Minibinder design against archaeal ribosomal protein uS4

The target is uS4, a protein of the small ribosomal subunit, here from Archaea.

Target sequence: MGDPRRLKKKFKSPNKLWDKTRLEEELRLIGEYGLRNKREIWRHKTYLSRIRQQGREIQAAPPQMQQEAIVNLIGRLHRLGILEDGQDTIDDVLNLKINHICNRRLQTFVYRKGLARSVNQARQLIVHKHVAIDGQVVDSPSHLVRKTEENLIDFAPGSPFHDPEHPLRQDNMDLVSNQDESSQESEATDE

The starting binder has 64 residues, arranged as two helices joined by a loop.

Starting sequence: DDEEFLRELREMVDDMMEIIERILREIEAENGGMDEEDREEIRADMIDFMMEYLRDLIEEYLAQ

Folding the sequences together gives this model.
């Protein structure tokens, strides 16, 4: 065969290795949600891709099978809180973005509920076992919070931060007083 | 050839740093401000991500 060598020179295409748009999107996820690395981002992208693929497969199925499959998929997504009330169609599934997954991360909930002042503090609290769901410690920032778990997130019983008078809780409480944490979960439970 | 690769790396780092600083400004604006310690932690995380990406690129270049 006359080819003197394989295409070794194709490794000199640095612009093919550099996707500015994708990198910016990933850096934004790190900044907004406190994700740490490519693997964490890739896991959520893969999960989203599987959900969207299920939606496409349902659209291709025979009509009688579509109705049951739609109810099952959308029901699971509602229980996970990935779909909101009123989002009941396959189009709603196909319109999901990675932000909808990241919004369900325990790290995001800890930050938005005011248990932490930042996404990075939220991550540190979780990793160091200071956060619990229904009294059970969860040390994974990427744990996806189900709708039934939202009101059960608190500091772990064995954590110094379980004490409402702890200085960290007082500082974080000042930040939360100006936010619209509209779930009203804390008001409902405080009776 | 090594000189060209190094020049491209420097340009990538400059571009990445500009992107990082823009994202930080946007997050700070969305939050109505940001504590300097929190800002620096997020920047460090973004830089760590960038360095991982660059390390992989350099290793691929050196391996040929």
């Amino acid at each position: 065969m006359g080819d003197p060598r394989r295409l070794k020179k194709k490794f000199k295409s640095p612009n093919k290795l550099w996707d500015k748009t994708r990198l910016e999107e990933e850096l934004r996820l790190i900044g907004e949600y406190g994700l740490r690395n490519k693997r964490e981002i890739w896991r959520h992208k893969t999960y989203l891709s599987r959900i969207r693929q299920q939606g496409r497969e349902i659209q291709a199925a025979p009509p009688q099978m579509q109705q049951e499959a739609i109810v099952n998929l959308i029901g699971r997504l509602h229980r996970l809180g990935i779909l909101e009330d009123g989002q009941d169609t396959i189009d709603d599934v196909l319109n999901l973005k990675i932000n909808h997954i990241c919004n369900r991360r325990l790290q995001t909930f800890v930050y938005r509920k005011g248990l932490a002042r930042s996404v990075n503090q939220a991550r540190q609290l979780i990793v160091h076992k200071h956060v619990a769901i229904d009294g059970q410690v969860v040390d994974s920032p990427s744990h996806l919070v189900r709708k039934t778990e939202e009101n059960l997130i608190d500091f772990a019983p064995g954590s110094p931060f379980h004490d409402p008078e702890h200085p960290l809780r007082q500082d974080n409480m000042d930040l939360v007083s100006n936010q619209d944490e509209s779930s009203q979960e804390s008001e409902a439970t405080d009776e | 050839d090594d000189e060209e690769f190094l020049r491209e790396l420097r340009e990538m780092v400059d571009d990445m740093m500009e992107i990082i600083e823009r994202i930080l400004r946007e997050i700070e604006a969305e939050n109505g401000g940001m504590d300097e310690e929190d800002r620096e932690e997020i920047r460090a995380d973004m830089i760590d991500f960038m360095m991982e990406y660059l390390r992989d690129l350099i290793e691929e270049y050196l391996a040929q």

The site centres on a target helix carrying Leu23, Glu24, Glu26, Leu27, Arg28 and Ile30. Around it lie the target's Leu17 and Trp18, its Arg36 to Lys38 stretch, and Arg117, Ser118 and Asn120. All structures, and all verdicts on whether binding rises, falls or holds, are computed rather than measured. Each mutant is built on and compared with the reference, the best design so far, and replacements always refer to the binder.

1. Met12Ser, in helix 1, ranks better. Methionine simply rests against target Trp18, whereas serine keeps that contact and adds a hydrogen bond to it. Binder Phe5 also reaches target Leu17. A small polar group seems to suit this spot beside the indole, and the mutant becomes the reference.

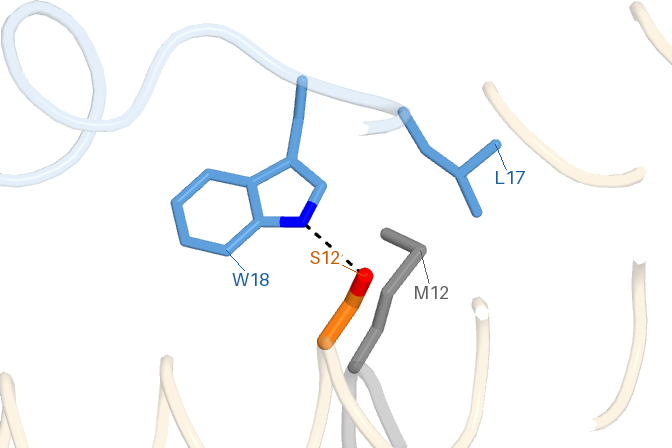
Met12Ser beside target Leu17 and Trp18, with the old side chain gray, the new one orange and target residues blue. Throughout, dashed lines are the polar contacts of just the one model drawn; a bond that most other predictions lack is treated as absent in the text.

2. Asp15Glu, Glu41Tyr and Met46Pro together rank far worse. The mutant cannot be placed reliably on the target, so there are no new contacts to read. In the reference, Asp15 pairs with target Lys16, Glu41 grazes target Asn120, and Met46 covers target Leu27 and Ile30. Proline is the natural suspect, since it removes that hydrophobic cover and probably disrupts helix 2, but it is not tested alone.

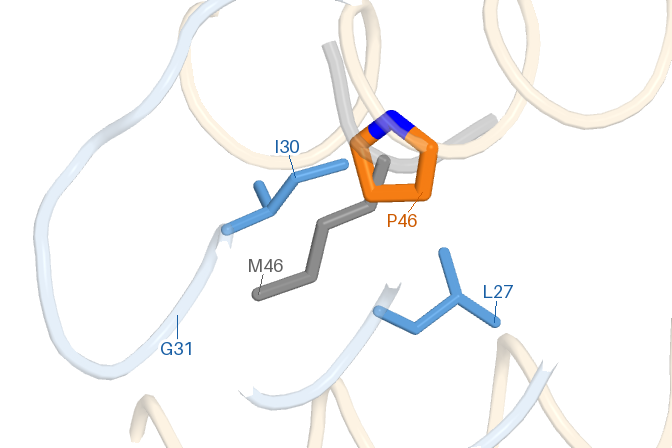
Met46Pro with target Leu27, Ile30 and Gly31.

3. Tyr61Arg ranks about the same, and the reference stands. Neither side chain, near the end of helix 2, keeps up a contact with the target, which probably explains the indifference. Binder Leu57 loses touch with target Trp18 at no evident cost.

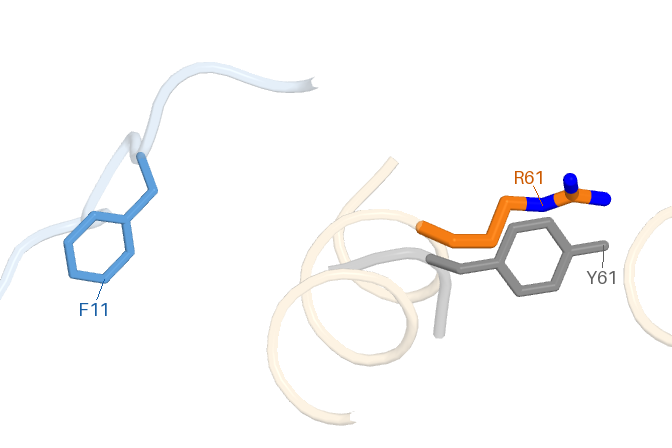
Tyr61Arg with target Phe11.

4. With Glu4Asp, Glu8Arg and Asn31Asp, the design ranks worse. Position 4 stays off the interface, Arg8 adds target Pro14 to the existing contact with target Leu17, and Asp31 loses a faint brush with target Tyr111 and Gln179. These small differences do not explain the decline.

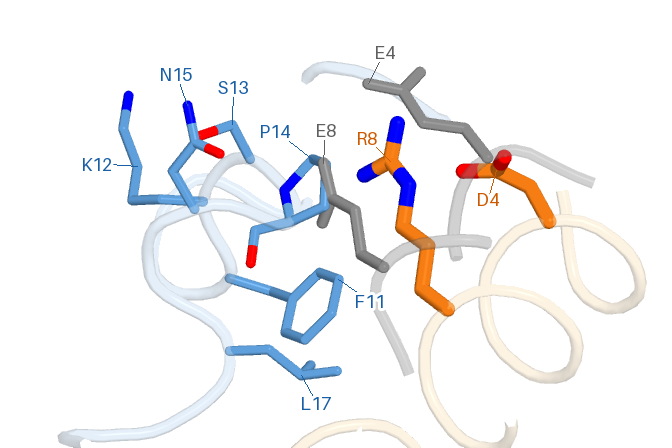
Glu8Arg and Glu4Asp with target Phe11 through Asn15 and Leu17.

5. Arg22His, Ile23Lys and Phe49Tyr rank worse as a set. His22 gives up the salt bridge to target Glu24. Lys23 loses target Arg28 and puts a charge beside target Leu27. Tyr49 gains a hydrogen bond to target Glu26 but leaves target Leu27, while binder Met46 slips off target Ile30. The new bond plausibly fails to repay the lost ion pair and hydrophobic contact.

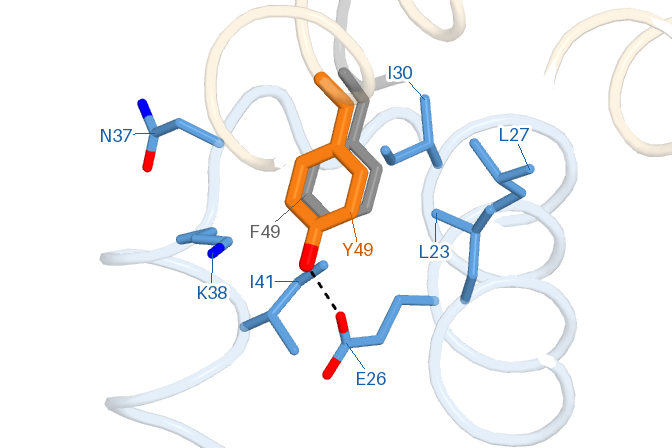
Phe49Tyr among target Leu23, Glu26, Leu27, Ile30, Asn37, Lys38 and Ile41.

6. The mutant carrying Ser12Arg, Tyr53Lys and Tyr61Ser ranks worse. Arg12 touches target Phe11 and Trp18 but lacks serine's hydrogen bond. Lys53 forms a salt bridge with target Glu26, yet loses the contact that the tyrosine made with target Trp18. Position 61 remains free. The binder shifts and picks up further salt bridges, which apparently do not make up for what the serine and the ring provided.

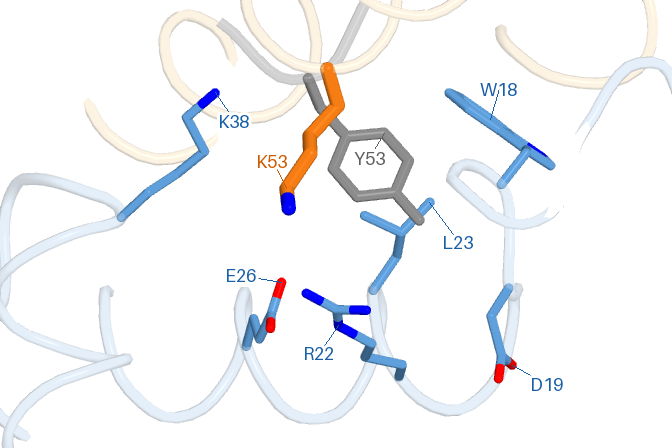
Tyr53Lys with target Trp18, Leu23, Glu26 and Lys38.

7. Combining Glu8Gln, Ile23Val and Phe49Val gives a design that ranks better. Gln8 stays on target Leu17, and Val23 retains isoleucine's partners, target Glu24, Leu27 and Arg28. Val49 keeps target Leu27, Ile30, Asn37 and Lys38, while giving up target Leu23, Glu26 and Ile41. Binder Asp38 gains hydrogen bonds to target Ser118 and Asn120, although binder Asp45 loses its own to the latter. Smaller hydrophobic side chains may let the helices seat more comfortably, but the credit cannot be divided. All three pass into the new reference.

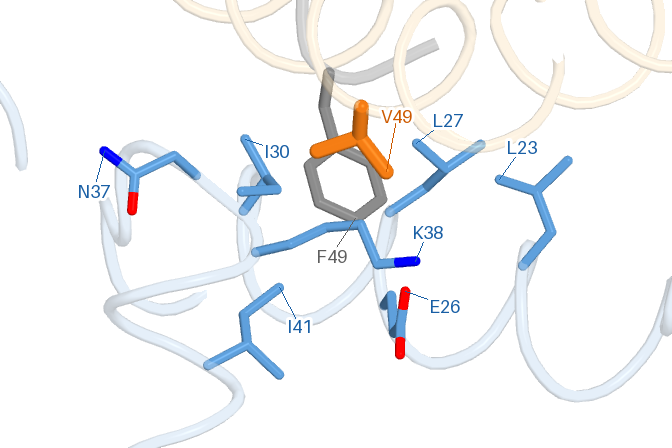
Phe49Val with target Leu23, Glu26, Leu27, Ile30, Asn37, Lys38 and Ile41.

8. Ile19Leu, Ile20Val and Asp45Asn rank better and become part of the reference. Leu19 keeps target Lys20 and Glu24 and trades target Trp18 for Leu23 and Leu27. Val20 still meets target Leu27, and Asn45 lies against target Arg36 as the aspartate did. Leucine's reach onto the target's two leucines is an attractive explanation, though the other replacements may contribute.

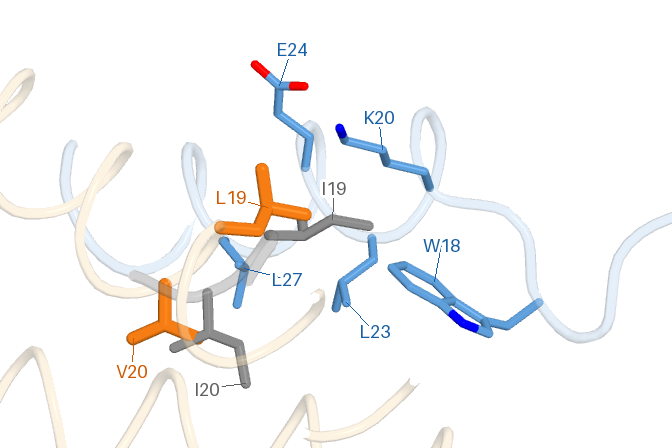
Ile19Leu and Ile20Val facing target Trp18, Lys20, Leu23, Glu24 and Leu27.

9. Asp15Lys, Val20Thr and Glu41Arg leave the design ranking worse. Lys15 and Arg41 keep their predecessors' partners, target Trp18 and Asn120 respectively, but polar Thr20 only skims target Leu27. The binder moves, and its Ser12 loses target Trp18 altogether, hydrogen bond included. Either loss could matter, as could adding positive charge against a target already rich in it.

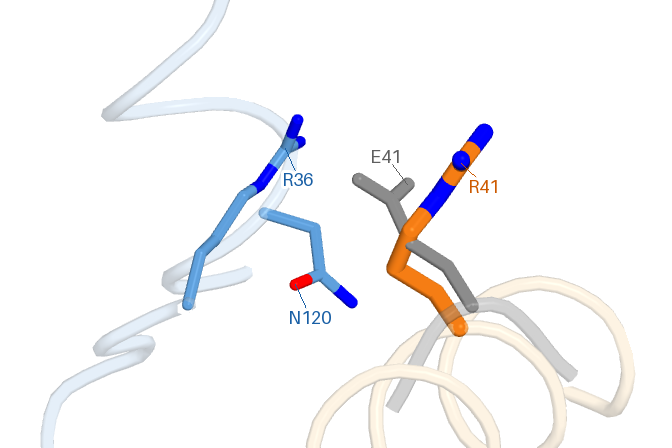
Glu41Arg near target Arg36 and Asn120.

10. For Ile27Ser, Asn31His and Glu60Arg the ranking is essentially level, so none is kept. Ser27 holds target Gly31 but releases target Glu32, which His31, previously almost out of contact, now meets. Arg60, formerly free, hydrogen-bonds to the backbone of target Leu17, while binder Glu30 loses its salt bridge to target Arg28. These peripheral gains and losses may cancel.

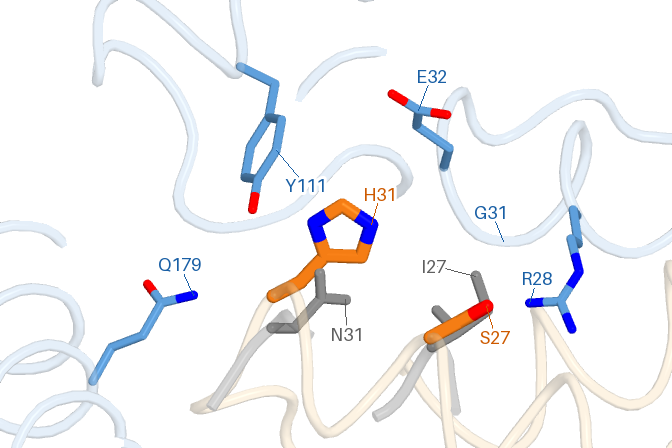
Ile27Ser and Asn31His with target Arg28, Gly31, Glu32, Tyr111 and Gln179.

11. Tyr53Trp ranks about the same and is not adopted. Like tyrosine, tryptophan lies against target Arg22, Leu23 and Glu26 and hydrogen-bonds to that glutamate. It adds target Trp18, Asp19 and Lys38 but drops the bond to the backbone of target Leu23. Either aromatic donor seems to serve, and the larger footprint brings no predicted advantage.

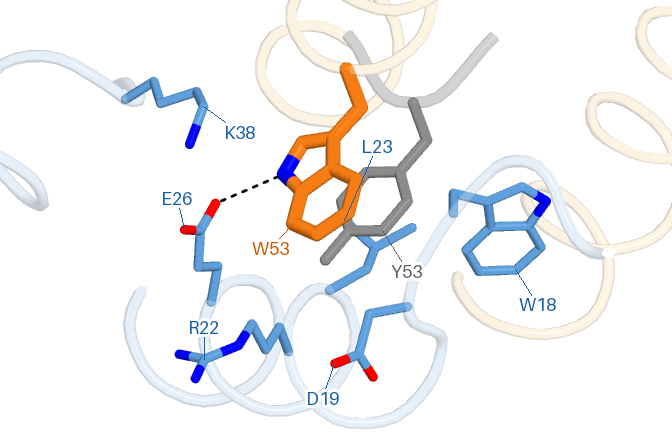
Tyr53Trp with target Trp18, Asp19, Arg22, Leu23, Glu26 and Lys38.

12. Met16Phe, Ile42Ala and Asp48Tyr rank worse. Phe16 keeps target Leu23 but exchanges target Trp18 for Leu27. Position 42 remains marginal, and Tyr48 meets target Asn37 where the aspartate only brushed target Arg36. Binder Asp38 and Tyr53 lose hydrogen bonds to target Asn120 and the Leu23 backbone, respectively. The rigid ring may fit less well than methionine, or alanine may weaken the binder's own core.

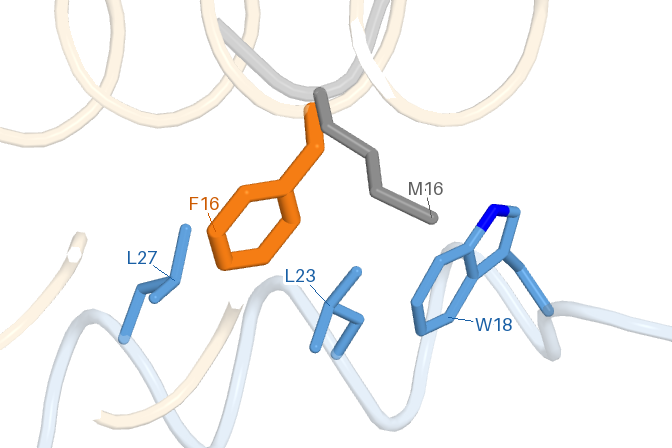
Met16Phe with target Trp18, Leu23 and Leu27.

13. With Leu19Asp, Val20Ile and Asp38Ala, the mutant ranks far worse. Asp19 forms a salt bridge with target Lys20 but abandons target Glu24 and Leu27. Ala38 cannot make aspartate's hydrogen bonds to target Ser118 and Asn120, and the binder shifts. Ile20 still meets target Leu27, as it did in earlier references, so the likelier causes are the charge on the hydrophobic face and the missing polar anchor.

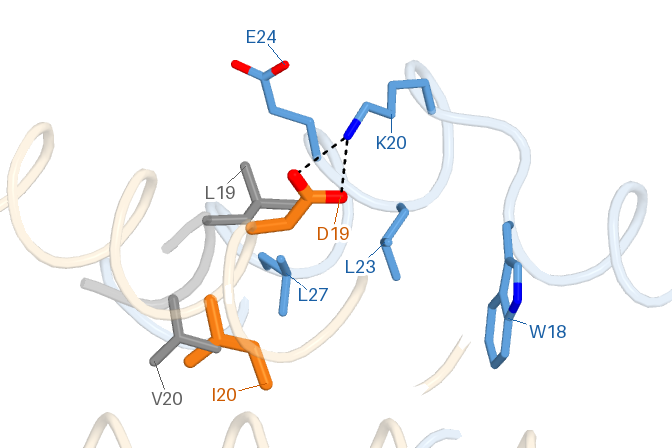
Leu19Asp and Val20Ile facing target Trp18, Lys20, Leu23, Glu24 and Leu27.

14. Val20Leu, Asn45Leu and Tyr53Glu rank far worse. Leu20, though larger, hardly reaches target Leu27, while Leu45 keeps target Arg36 and adds target Ile30. Glu53 makes salt bridges with target Arg22 and Lys38, but it leaves target Leu23 and sets a negative charge beside target Glu26, which the tyrosine hydrogen-bonded. As with lysine here, ion pairs seem a poor substitute for the ring, though neither replacement is tested alone.

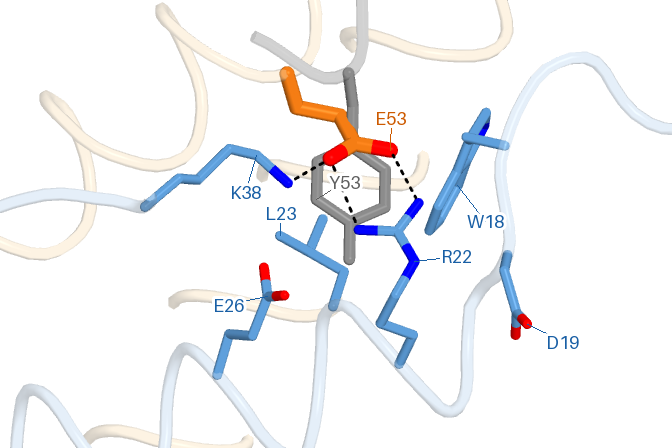
Tyr53Glu with target Trp18, Arg22, Leu23, Glu26 and Lys38.

15. Asp15Glu, Asp35Ser and Glu41Gln leave the ranking about where it was and are not kept. Glu15 and Gln41 preserve the contacts with target Trp18 and Asn120. Ser35, in the loop, gives up the salt bridge to target Arg117, which appears dispensable. Tolerance of Glu15 here also points toward Pro46 or Tyr41 as the trouble in mutant 2.

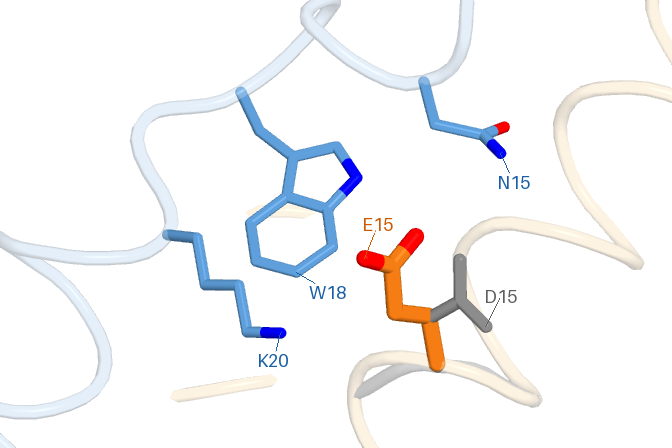
Asp15Glu with target Asn15, Trp18 and Lys20, the old binder laid onto the new pose.

The best design is mutant 8, which ranks far better than the start and has a confidently predicted interface. It carries Glu8Gln, Met12Ser, Ile19Leu, Ile20Val, Ile23Val, Asp45Asn and Phe49Val.

Final sequence: DDEEFLRQLRESVDDMMELVERVLREIEAENGGMDEEDREEIRANMIDVMMEYLRDLIEEYLAQ

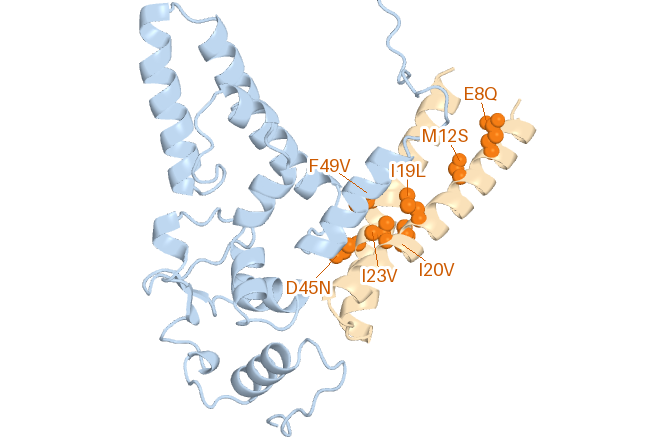
The final complex, target pale blue and binder pale orange, with side chains that differ from the start as orange spheres.

The predictions favor a hydrophobic face of modest side chains over the target's Leu23, Leu27 and Ile30, supplied by binder Met16, Leu19, Val20, Val23, Met46 and Val49. Around it they favor serine at binder position 12 for target Trp18, an aromatic hydrogen-bond donor at 53 for target Glu26, and aspartate at 38 for target Ser118 and Asn120. Binder Arg22 and Glu26 add salt bridges to target Glu24 and Arg28, while binder positions 35, 60 and 61 look permissive.

The changes to avoid are proline within helix 2, polar or charged groups at binder positions 19, 20 and 23, extra bulk at 16 or 20, and a charge in place of the ring at 53. These cautions rest on combined replacements, so they are less certain than the preference for Ser12. In these models, new salt bridges do not rescue a design that gives up its hydrophobic fit and its well-placed hydrogen bonds.